Student: How does a nanobody grip a helical surface that is crowded with acidic side chains yet has greasy patches among them? The target is dUTPase from Salicibibacter halophilus.

Target sequence: MERLQRRGGDLMDLQKLLETQRELDESIIEKHNLQGMDRLPFLFQALIVELGEVQNDWRGFKFWSNDPNPREGLLEEYVDVTHFFLSIAIHQGWEKALFLYEEQVDGAIEEVEAKEDVSETFIELNNMITESYMKRESEEKIISYTLPEYFFRMAWGVFLAIGKEAFGFTLEQVEEAYFEKNQVNHERQANGY

Starting nanobody: QVQLVESGGGLVQPGGSLRLSCAASGFTFRKSIMSWVRQAPGEGFEWVSSIGRLGRTYDGDSAKGRFTTSRDDAKNTLYLQMSNLQPEDTGVYYCATRLLFFPGEAYGSWGQGTQVTVSS

Computed backbone of the complex, before any changes:
């Protein structure tokens, strides 16, 4: 599986993100004595909640508002969602599902571009996340992935495409913001949070 | 009911050309990403190419520089123009819808396939 990249050198070092996330997750598990706890439902709940915060900061579905512009915190919320995608991948052993070919990312971007409203894309993304959890015990295969793993892979691709096409984020911006946020999260855990 | 019917296969000499067609019905063709997939005798399936809703094409390694994928939304038809065919291009070529967003991976519905044989 190829490393995630786009034409022209806009790369995200997904292996480094996964390594960094694993260290944070292990720290949290040890600090709070969560060994043996089934964290999966909580991780998916957190993913859904943070995706809602992205939508709230994006504001594009608020046709009733006089302020249609995205909030300053949109990138931070996007990174919070990224955090939980990585955590679920590590928890489930689905790290390979996050590695997309360039063509797959570009195809997802075309789909987001083709839609009249990004709200439809968010609805589809929410459905993929929900299906990934609800089908979590399915052993049905799509290529080399289980069904829930493949829904997770699709959700990740759509999420990347929203960031690029709807929000204008580069992969470098997301990566830099992720590492800055991860540093803060480690400090919170070390200081008794 | 989704139906995909491939045609245009046949026997061709190395270096030759073929144009495959796929007639689609039972779904909103213009809103679907469409793909060509092939299977050589005794092998697994290989992604050949895809074309998105805005007409962008995504080519697998075997297709780059030699095959051109197009679509005619008014006729609900997908096309594959193959050139400079070689014996390793021999196989059954399938037209497929794709499972949501990804060129070159999982597919929803498939046609029956059309045989392409490249032999001297």
């Amino acid at each position: 599986m190829e490393r995630l990249q786009r034409r022209g050198g806009d790369l995200m070092d997904l292996q480094k993100l996964l390594e960094t996330q694993r260290e944070l997750d292990e720290s949290i598990i040890e600090k709070h004595n969560l060994q043996g706890m089934d964290r999966l439902p909580f991780l998916f709940q957190a993913l859904i909640v943070e995706l809602g915060e992205v939508q709230n900061d994006w504001r594009g579905f608020k046709f009733w508002s006089n302020d249609p512009n995205p909030r300053e915190g949109l990138l931070e919320e996007y990174v919070d969602v990224t955090h939980f995608f990585l955590s679920i991948a590590i928890h489930q052993g689905w790290e390979k599902a996050l590695f997309l070919y360039e063509e797959q990312v570009d195809g997802a971007i075309e789909e987001v571009e083709a839609k009249e409203d990004v709200s439809e894309t968010f609805i589809e993304l929410n459905n993929m996340i929900t299906e990934s959890y609800m089908k979590r015990e399915s052993e049905e295969k799509i290529i080399s992935y289980t069904l829930p793993e493949y829904f997770f892979r699709m959700a990740w691709g759509v999420f990347l495409a929203i960031g690029k096409e709807a929000f204008g984020f580069t992969l470098e911006q997301v990566e830099e913001a992720y590492f800055e946020k991860n540093q803060v999260n480690h400090e919170r855990q070390a200081n008794g949070y | 009911q989704v139906q995909l019917v491939e045609s245009g296969g046949g026997l061709v000499q190395p270096g030759g050309s073929l144009r495959l067609s796929c007639a689609a019905s039972g779904f909103t063709f213009r809103k679907s990403i469409m793909s060509w997939v092939r299977q050589a005798p005794g092998e697994g399936f290989e992604w050949v190419s895809s074309i998105g809703r805005l007409g962008r094409t995504y080519d697998g390694d075997s297709a780059k520089g030699r095959f051109t994928t197009s679509r005619d939304d008014a006729k609900n038809t997908l096309y594959l123009q193959m050139s400079n065919l070689q014996p390793e291009d021999t196989g059954v070529y399938y037209c497929a819808t794709r499972l949501l967003f990804f060129p070159g991976e999982a597919y929803g519905s498939w046609g029956q396939g059309t045989q392409v044989t490249v032999s001297s």

Tutor: It must offer the carboxylates polar partners while covering the nonpolar patches. All structures and outcomes here are computed, and none is measured. Numbering runs sequentially along each chain, without an antibody scheme. Each round alters the binder's best design so far and is compared with it.

Student: Would you expect Arg53 to Lys, Leu54 to Arg and Phe101 to Leu, together, to loosen the hold?

Tutor: Yes, the predicted hold loosens greatly. In CDR2, Arg53 forms a salt bridge with target Glu111, and Leu54 lies against target Glu110, Glu113 and Ala114. In CDR3, Phe101 covers target Ala108, Met128 and Val158. The variant cannot be placed reliably, and no single substitution can be blamed.

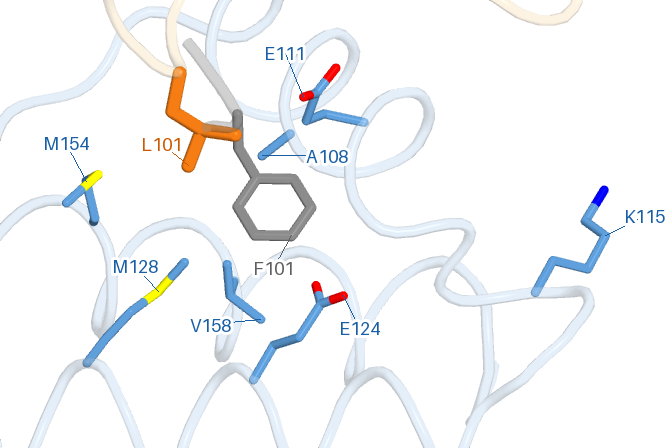
Phe101 to Leu near target Ala108, Met128 and Val158, with the old side chain gray, the new one orange and target residues blue. Each close-up shows one of several predicted models, with close polar atoms joined by dashes; a bond that most other predictions lack is treated as absent in the text.

Student: Does Tyr58 to His gain or lose affinity?

Tutor: It loses much of its predicted affinity. This CDR2 tyrosine rests on target Glu103, Asp106 and Gly107 and hydrogen-bonds to Glu110. Histidine yields no dependable binding geometry, perhaps because it cannot span the same distance.

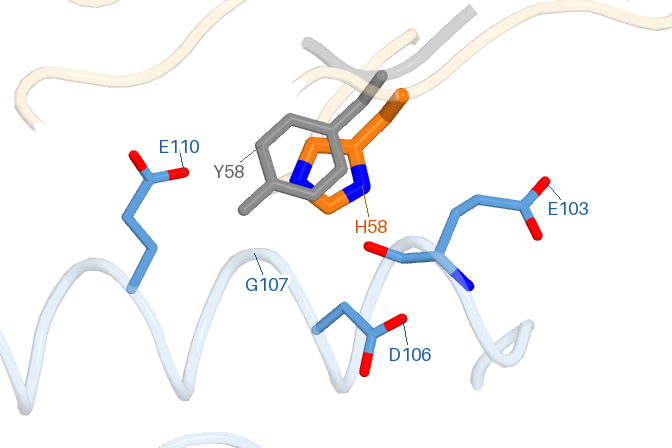
Tyr58 to His beside target Glu103, Asp106, Gly107 and Glu110.

Student: Would Ile33 to Val, Arg53 to Tyr and Leu99 to Asp compromise the hold?

Tutor: Yes, severely, by prediction. Ile33 in CDR1 and Arg53 both meet target Glu111, while Leu99 in CDR3 grazes target Ile142. Adding an acid while removing a base may suit this acidic surface poorly, but the new arrangement is too uncertain to tell.

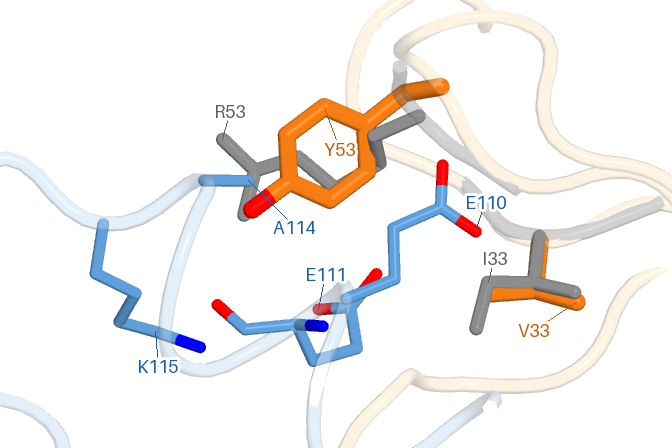
Arg53 to Tyr and Ile33 to Val, overlaid on the earlier pose near target Glu110, Glu111 and Ala114.

Student: Is a variant with Arg56 to Asn, Tyr58 to Asn and Glu105 to Ser worth synthesizing for tighter binding?

Tutor: No, it is expected to bind far worse, and no convincing complex emerges. It shortens Tyr58 and removes two salt bridges, from CDR2's Arg56 to target Glu113 and from CDR3's Glu105 to target Arg153. Their separate costs are unresolved.

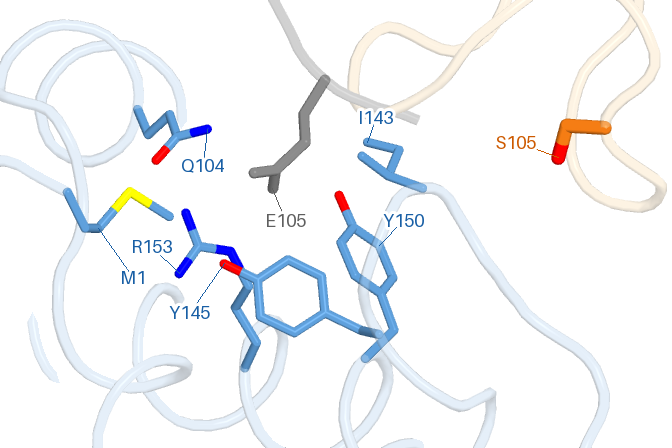
Glu105 to Ser, overlaid on the earlier pose near target Gln104, Tyr150 and Arg153.

Student: Is Ile33 to Tyr harmful or helpful?

Tutor: Helpful, the prediction says. Isoleucine merely touches target Glu111, whereas tyrosine hydrogen-bonds to it, plausibly a better match for a carboxylate. The binder's Phe101 also gains contact with target Gly107 and Met154, and its Pro103 with target Gln104. Tyr33 is carried forward.

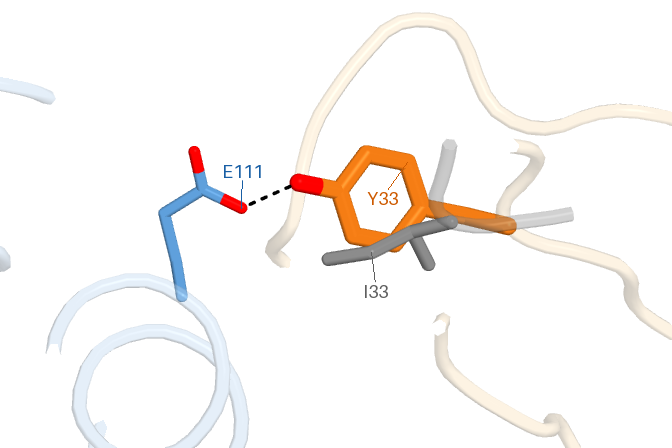
Ile33 to Tyr beside target Glu111.

Student: Predict the effect of Glu105 to Asp on complex formation.

Tutor: It is predicted to be strongly disfavored. Yet aspartate keeps the hydrogen bonds to target Gln104 and Tyr150 and the salt bridge to Arg153. The binder's Phe102 loses touch with target Gly157, so the shorter acid may tug the loop, but the contacts hardly explain so large a drop.

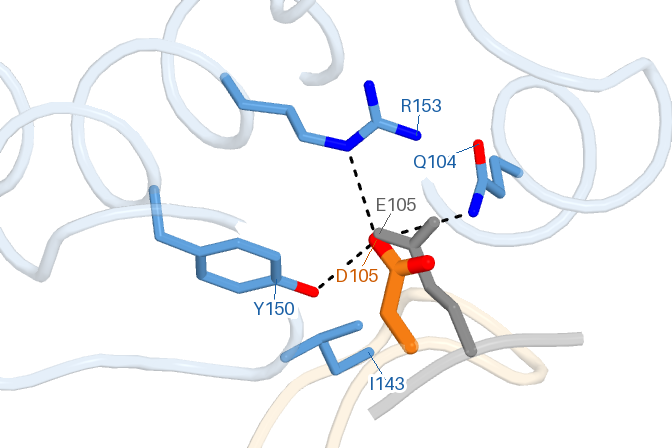
Glu105 to Asp among target Gln104, Ile143, Tyr150 and Arg153.

Student: Would Gly55 to Ser, Tyr58 to Phe and Phe102 to Leu loosen the hold?

Tutor: Yes, it loosens sharply in the model. Hydrogen bonds to target Glu110 vanish from both the backbone at 55 and the side chain at 58. Leucine at 102 still meets the target's Leu100, Gln104 and Arg153, but misses Met154 and Gly157. Any of these losses could contribute.

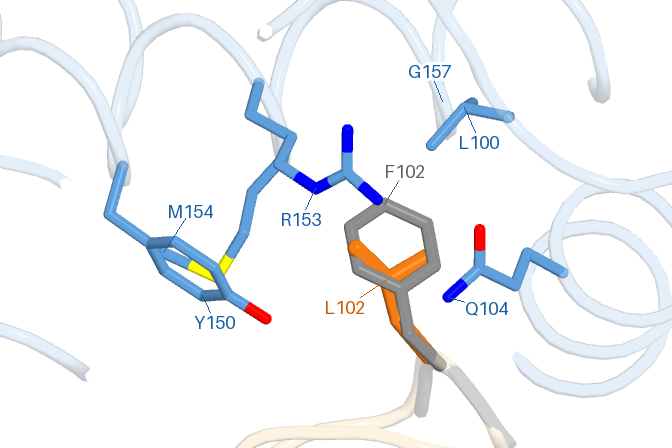
Phe102 to Leu among target Leu100, Gln104, Arg153, Met154 and Gly157.

Student: Tell me whether Ser32 to His, Tyr33 to Arg and Ala106 to Gly gain or lose affinity.

Tutor: Predicted affinity falls steeply, even though Arg33 forms a salt bridge with target Glu111. Position 32 has no lasting contact either way, and Gly106 gives up alanine's light touch on target Ile142, Ile143 and Tyr150. The binder's Phe101 and Pro103 also lose contact with target Gly107 and Gln104, respectively. A new charge pair does not guarantee a better design.

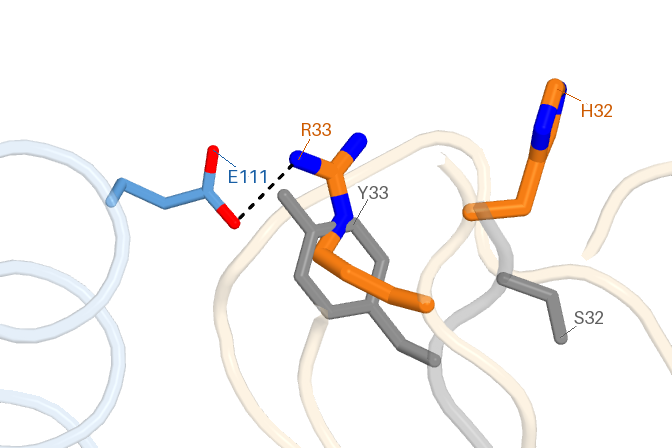
Tyr33 to Arg and Ser32 to His, with target Glu111.

Student: Would the binder's Leu100 to Thr compromise the hold?

Tutor: Unlikely; the hold is predicted to tighten. This CDR3 leucine touches target Tyr150 and Met154, while threonine touches only Tyr150. A smaller, more polar residue may suit the loop, though the contacts don't account for the gain. Thr100 is kept.

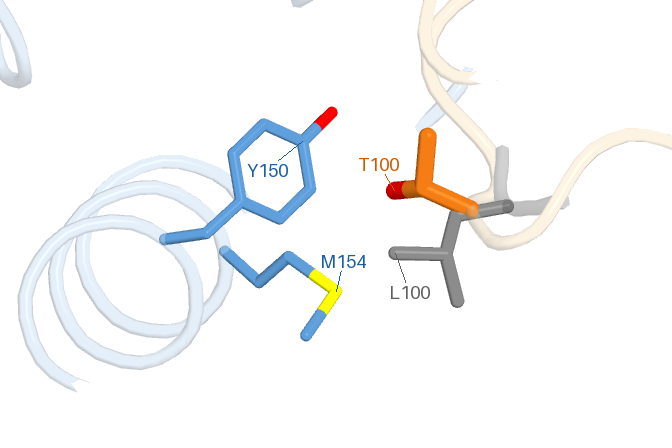
Binder Leu100 to Thr beside target Tyr150 and Met154.

Student: Is Phe102 to Asn worth making?

Tutor: No, predicted binding is far worse. The ring nestles among the target's Leu100, Gln104, Arg153, Met154 and Gly157. A small amide presumably cannot fill that space, and the model finds no trustworthy placement for the variant.

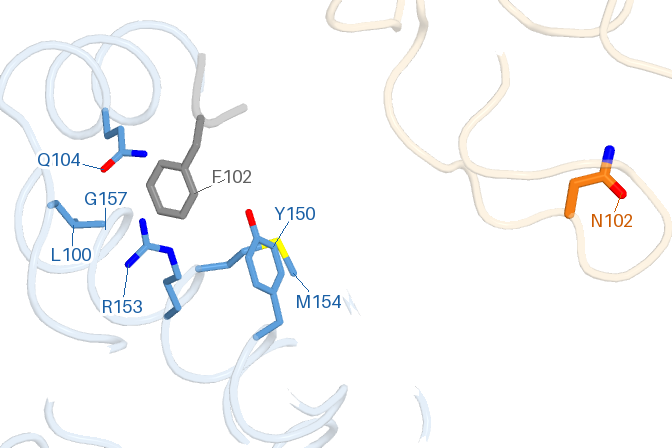
Phe102 to Asn, overlaid on the earlier pose near target Leu100, Arg153, Met154 and Gly157.

Student: Does Gly55 to Tyr harm or help?

Tutor: Neither, as computed. Both residues bond to target Glu110 through the backbone, and the ring adds no contact, suggesting there is room for bulk but no reward. Gly55 stays.

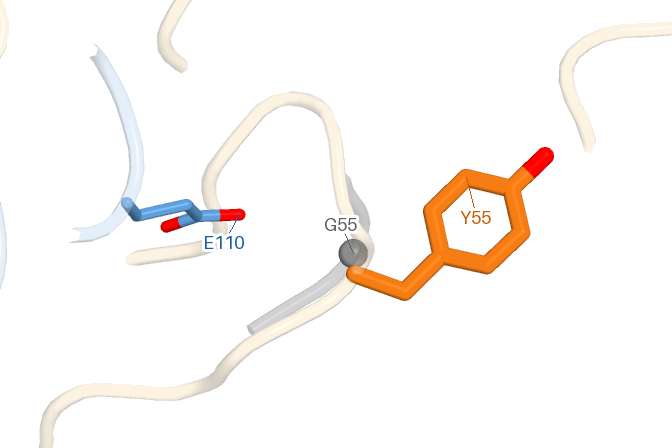
Gly55 to Tyr beside target Glu110.

Student: What do Leu54 to Val, Phe101 to Tyr and Pro103 to Ser do to complex formation?

Tutor: They are predicted to disfavor it. Tyr101 adds a hydrogen bond to the backbone of target Met154, and Ser103 trades proline's snug contacts for a backbone bond to target Gln104. But Val54 falls short of target Glu113 and Ala114, and the binder's Arg53 loses its backbone bond to Glu110. The losses seem to outweigh the additions.

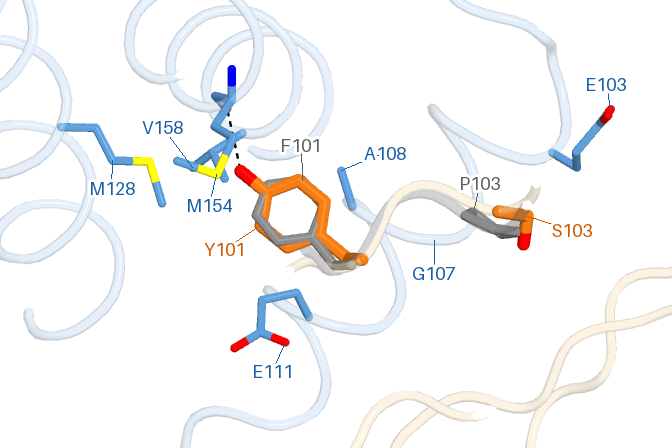
Phe101 to Tyr and Pro103 to Ser near target Glu103, Gly107, Met154 and Val158.

Student: Would you expect Tyr58 to Lys to loosen the hold?

Tutor: Yes, greatly, in the prediction. Lysine gains a salt bridge to target Asp106 but abandons Gly107 and the hydrogen bond to Glu110. The backbone bond from binder Arg53 to Glu110 goes too. With the histidine result, this suggests the site favors tyrosine's ring and reach over charge.

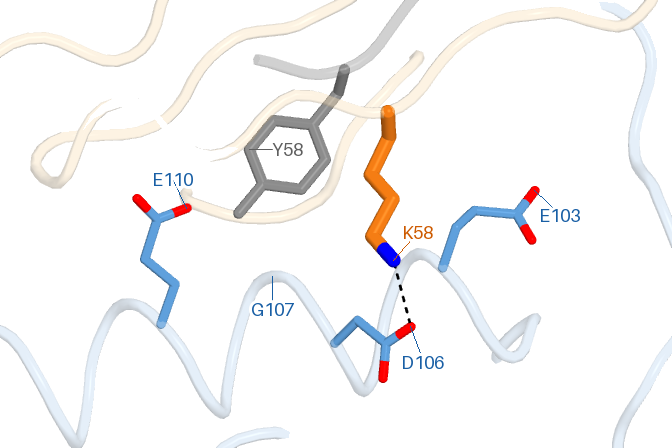
Tyr58 to Lys beside target Glu103, Asp106, Gly107 and Glu110.

Student: Does Arg56 to Lys gain or lose affinity?

Tutor: Neither; predicted affinity is about the same. The salt bridge to target Glu113 disappears while the backbone bond to Glu110 survives, so that bridge looks dispensable. Arg56 remains.

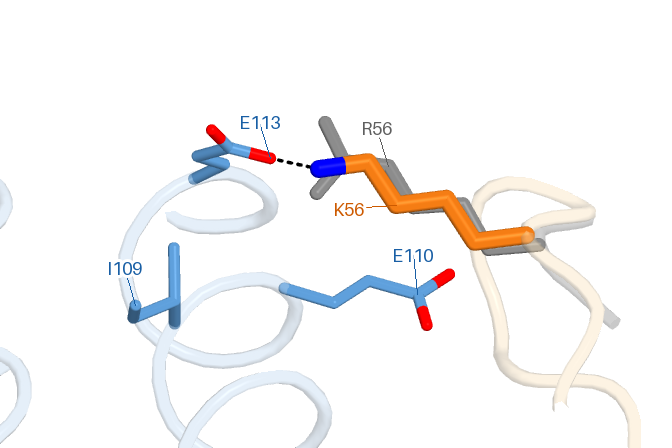
Arg56 to Lys near target Glu110 and Glu113.

Student: Would Phe29 to Ile, Arg53 to Leu and Arg98 to Gln compromise the hold?

Tutor: Unlikely; the modelled hold tightens. Leu53 gives up the salt bridge to target Glu111, but keeps the backbone bond to Glu110, settles against Ala114 and removes a positive charge near the target's Lys115. Positions 29 in CDR1 and 98 in CDR3 make no lasting target contact, though they might shape the loops: binder Leu99 now meets target Ile142, and Thr100 meets target Met154. All three are kept and share the credit.

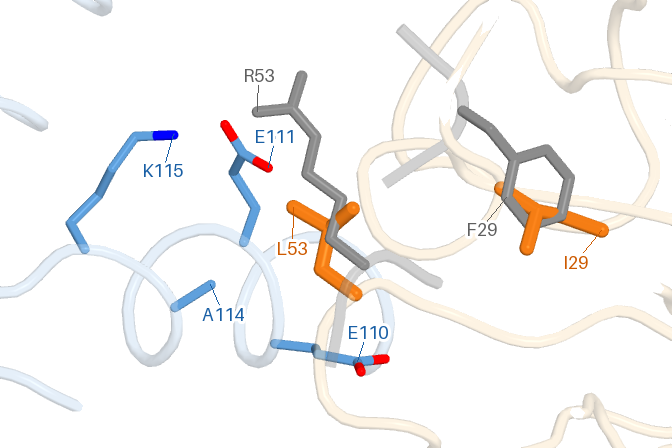
Arg53 to Leu and Phe29 to Ile, with target Glu110, Glu111, Ala114 and Lys115.

Student: Is Phe102 to Tyr worth synthesizing?

Tutor: Probably not; predicted binding looks unchanged. The ring keeps its neighbors and adds hydrogen bonds to the backbone of target Arg153 and Gly157, while binder Glu105 ends up near the like-charged target Glu2. Filling the space with an aromatic ring seems to be what matters. Phe102 stays.

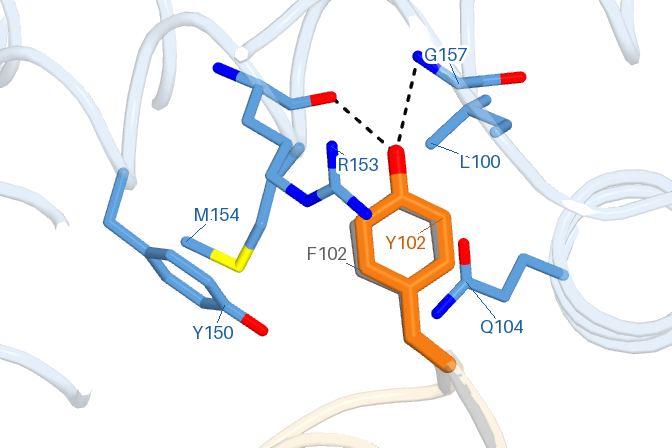
Phe102 to Tyr among target Leu100, Gln104, Arg153, Met154 and Gly157.

Student: Is Leu54 to Pro harmful or helpful?

Tutor: Very harmful, by prediction. Proline has no amide hydrogen to donate and probably distorts the turn. Binder positions 53, 54 and 55 all lose their backbone bonds to target Glu110, and the loop loses its contacts with Ala114.

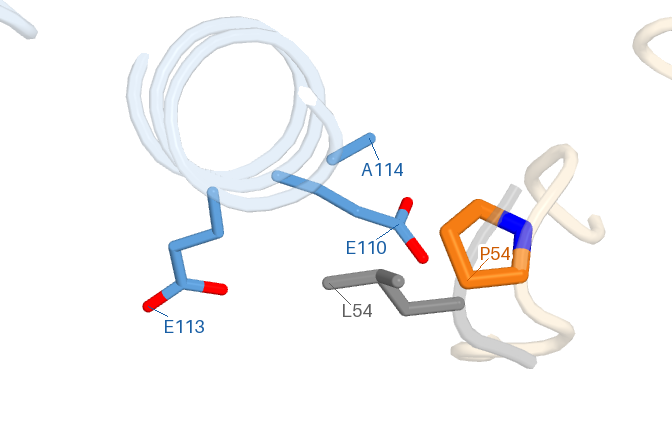
Leu54 to Pro near target Glu110, Glu113 and Ala114.

Student: Which design comes out best overall?

Tutor: The one carrying Phe29 to Ile, Ile33 to Tyr, Arg53 to Leu, Arg98 to Gln and Leu100 to Thr. It is predicted to bind far better than the start, with a confidently modelled interface.

Final nanobody: QVQLVESGGGLVQPGGSLRLSCAASGFTIRKSYMSWVRQAPGEGFEWVSSIGLLGRTYDGDSAKGRFTTSRDDAKNTLYLQMSNLQPEDTGVYYCATQLTFFPGEAYGSWGQGTQVTVSS

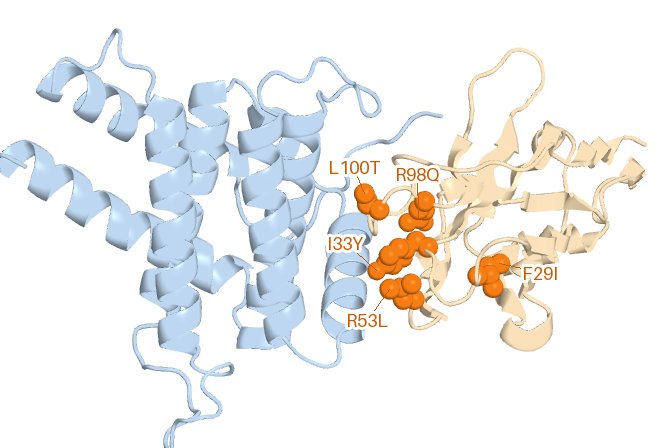
The whole final complex, with the target pale blue, the binder pale orange and side chains that differ from the start as orange spheres.

Student: So what does this target want from a binder?

Tutor: The predictions favor a CDR2 backbone, from 53 to 56, that cradles target Glu110, supported by Tyr58, with Tyr33 bonding to target Glu111. They favor leucine at 54 against target Ala114, and leucine at 53 as part of a group of substitutions. In CDR3, they favor threonine at 100, Phe101 over the target's Met128 and Val158, an aromatic ring at 102, and a full-length glutamate at 105 facing target Arg153. Positions 55 and 56 allow some variation. Avoid proline at 54, a small polar residue at 102, and trading Tyr58's ring and hydrogen bond for a salt bridge, however acidic the surface looks.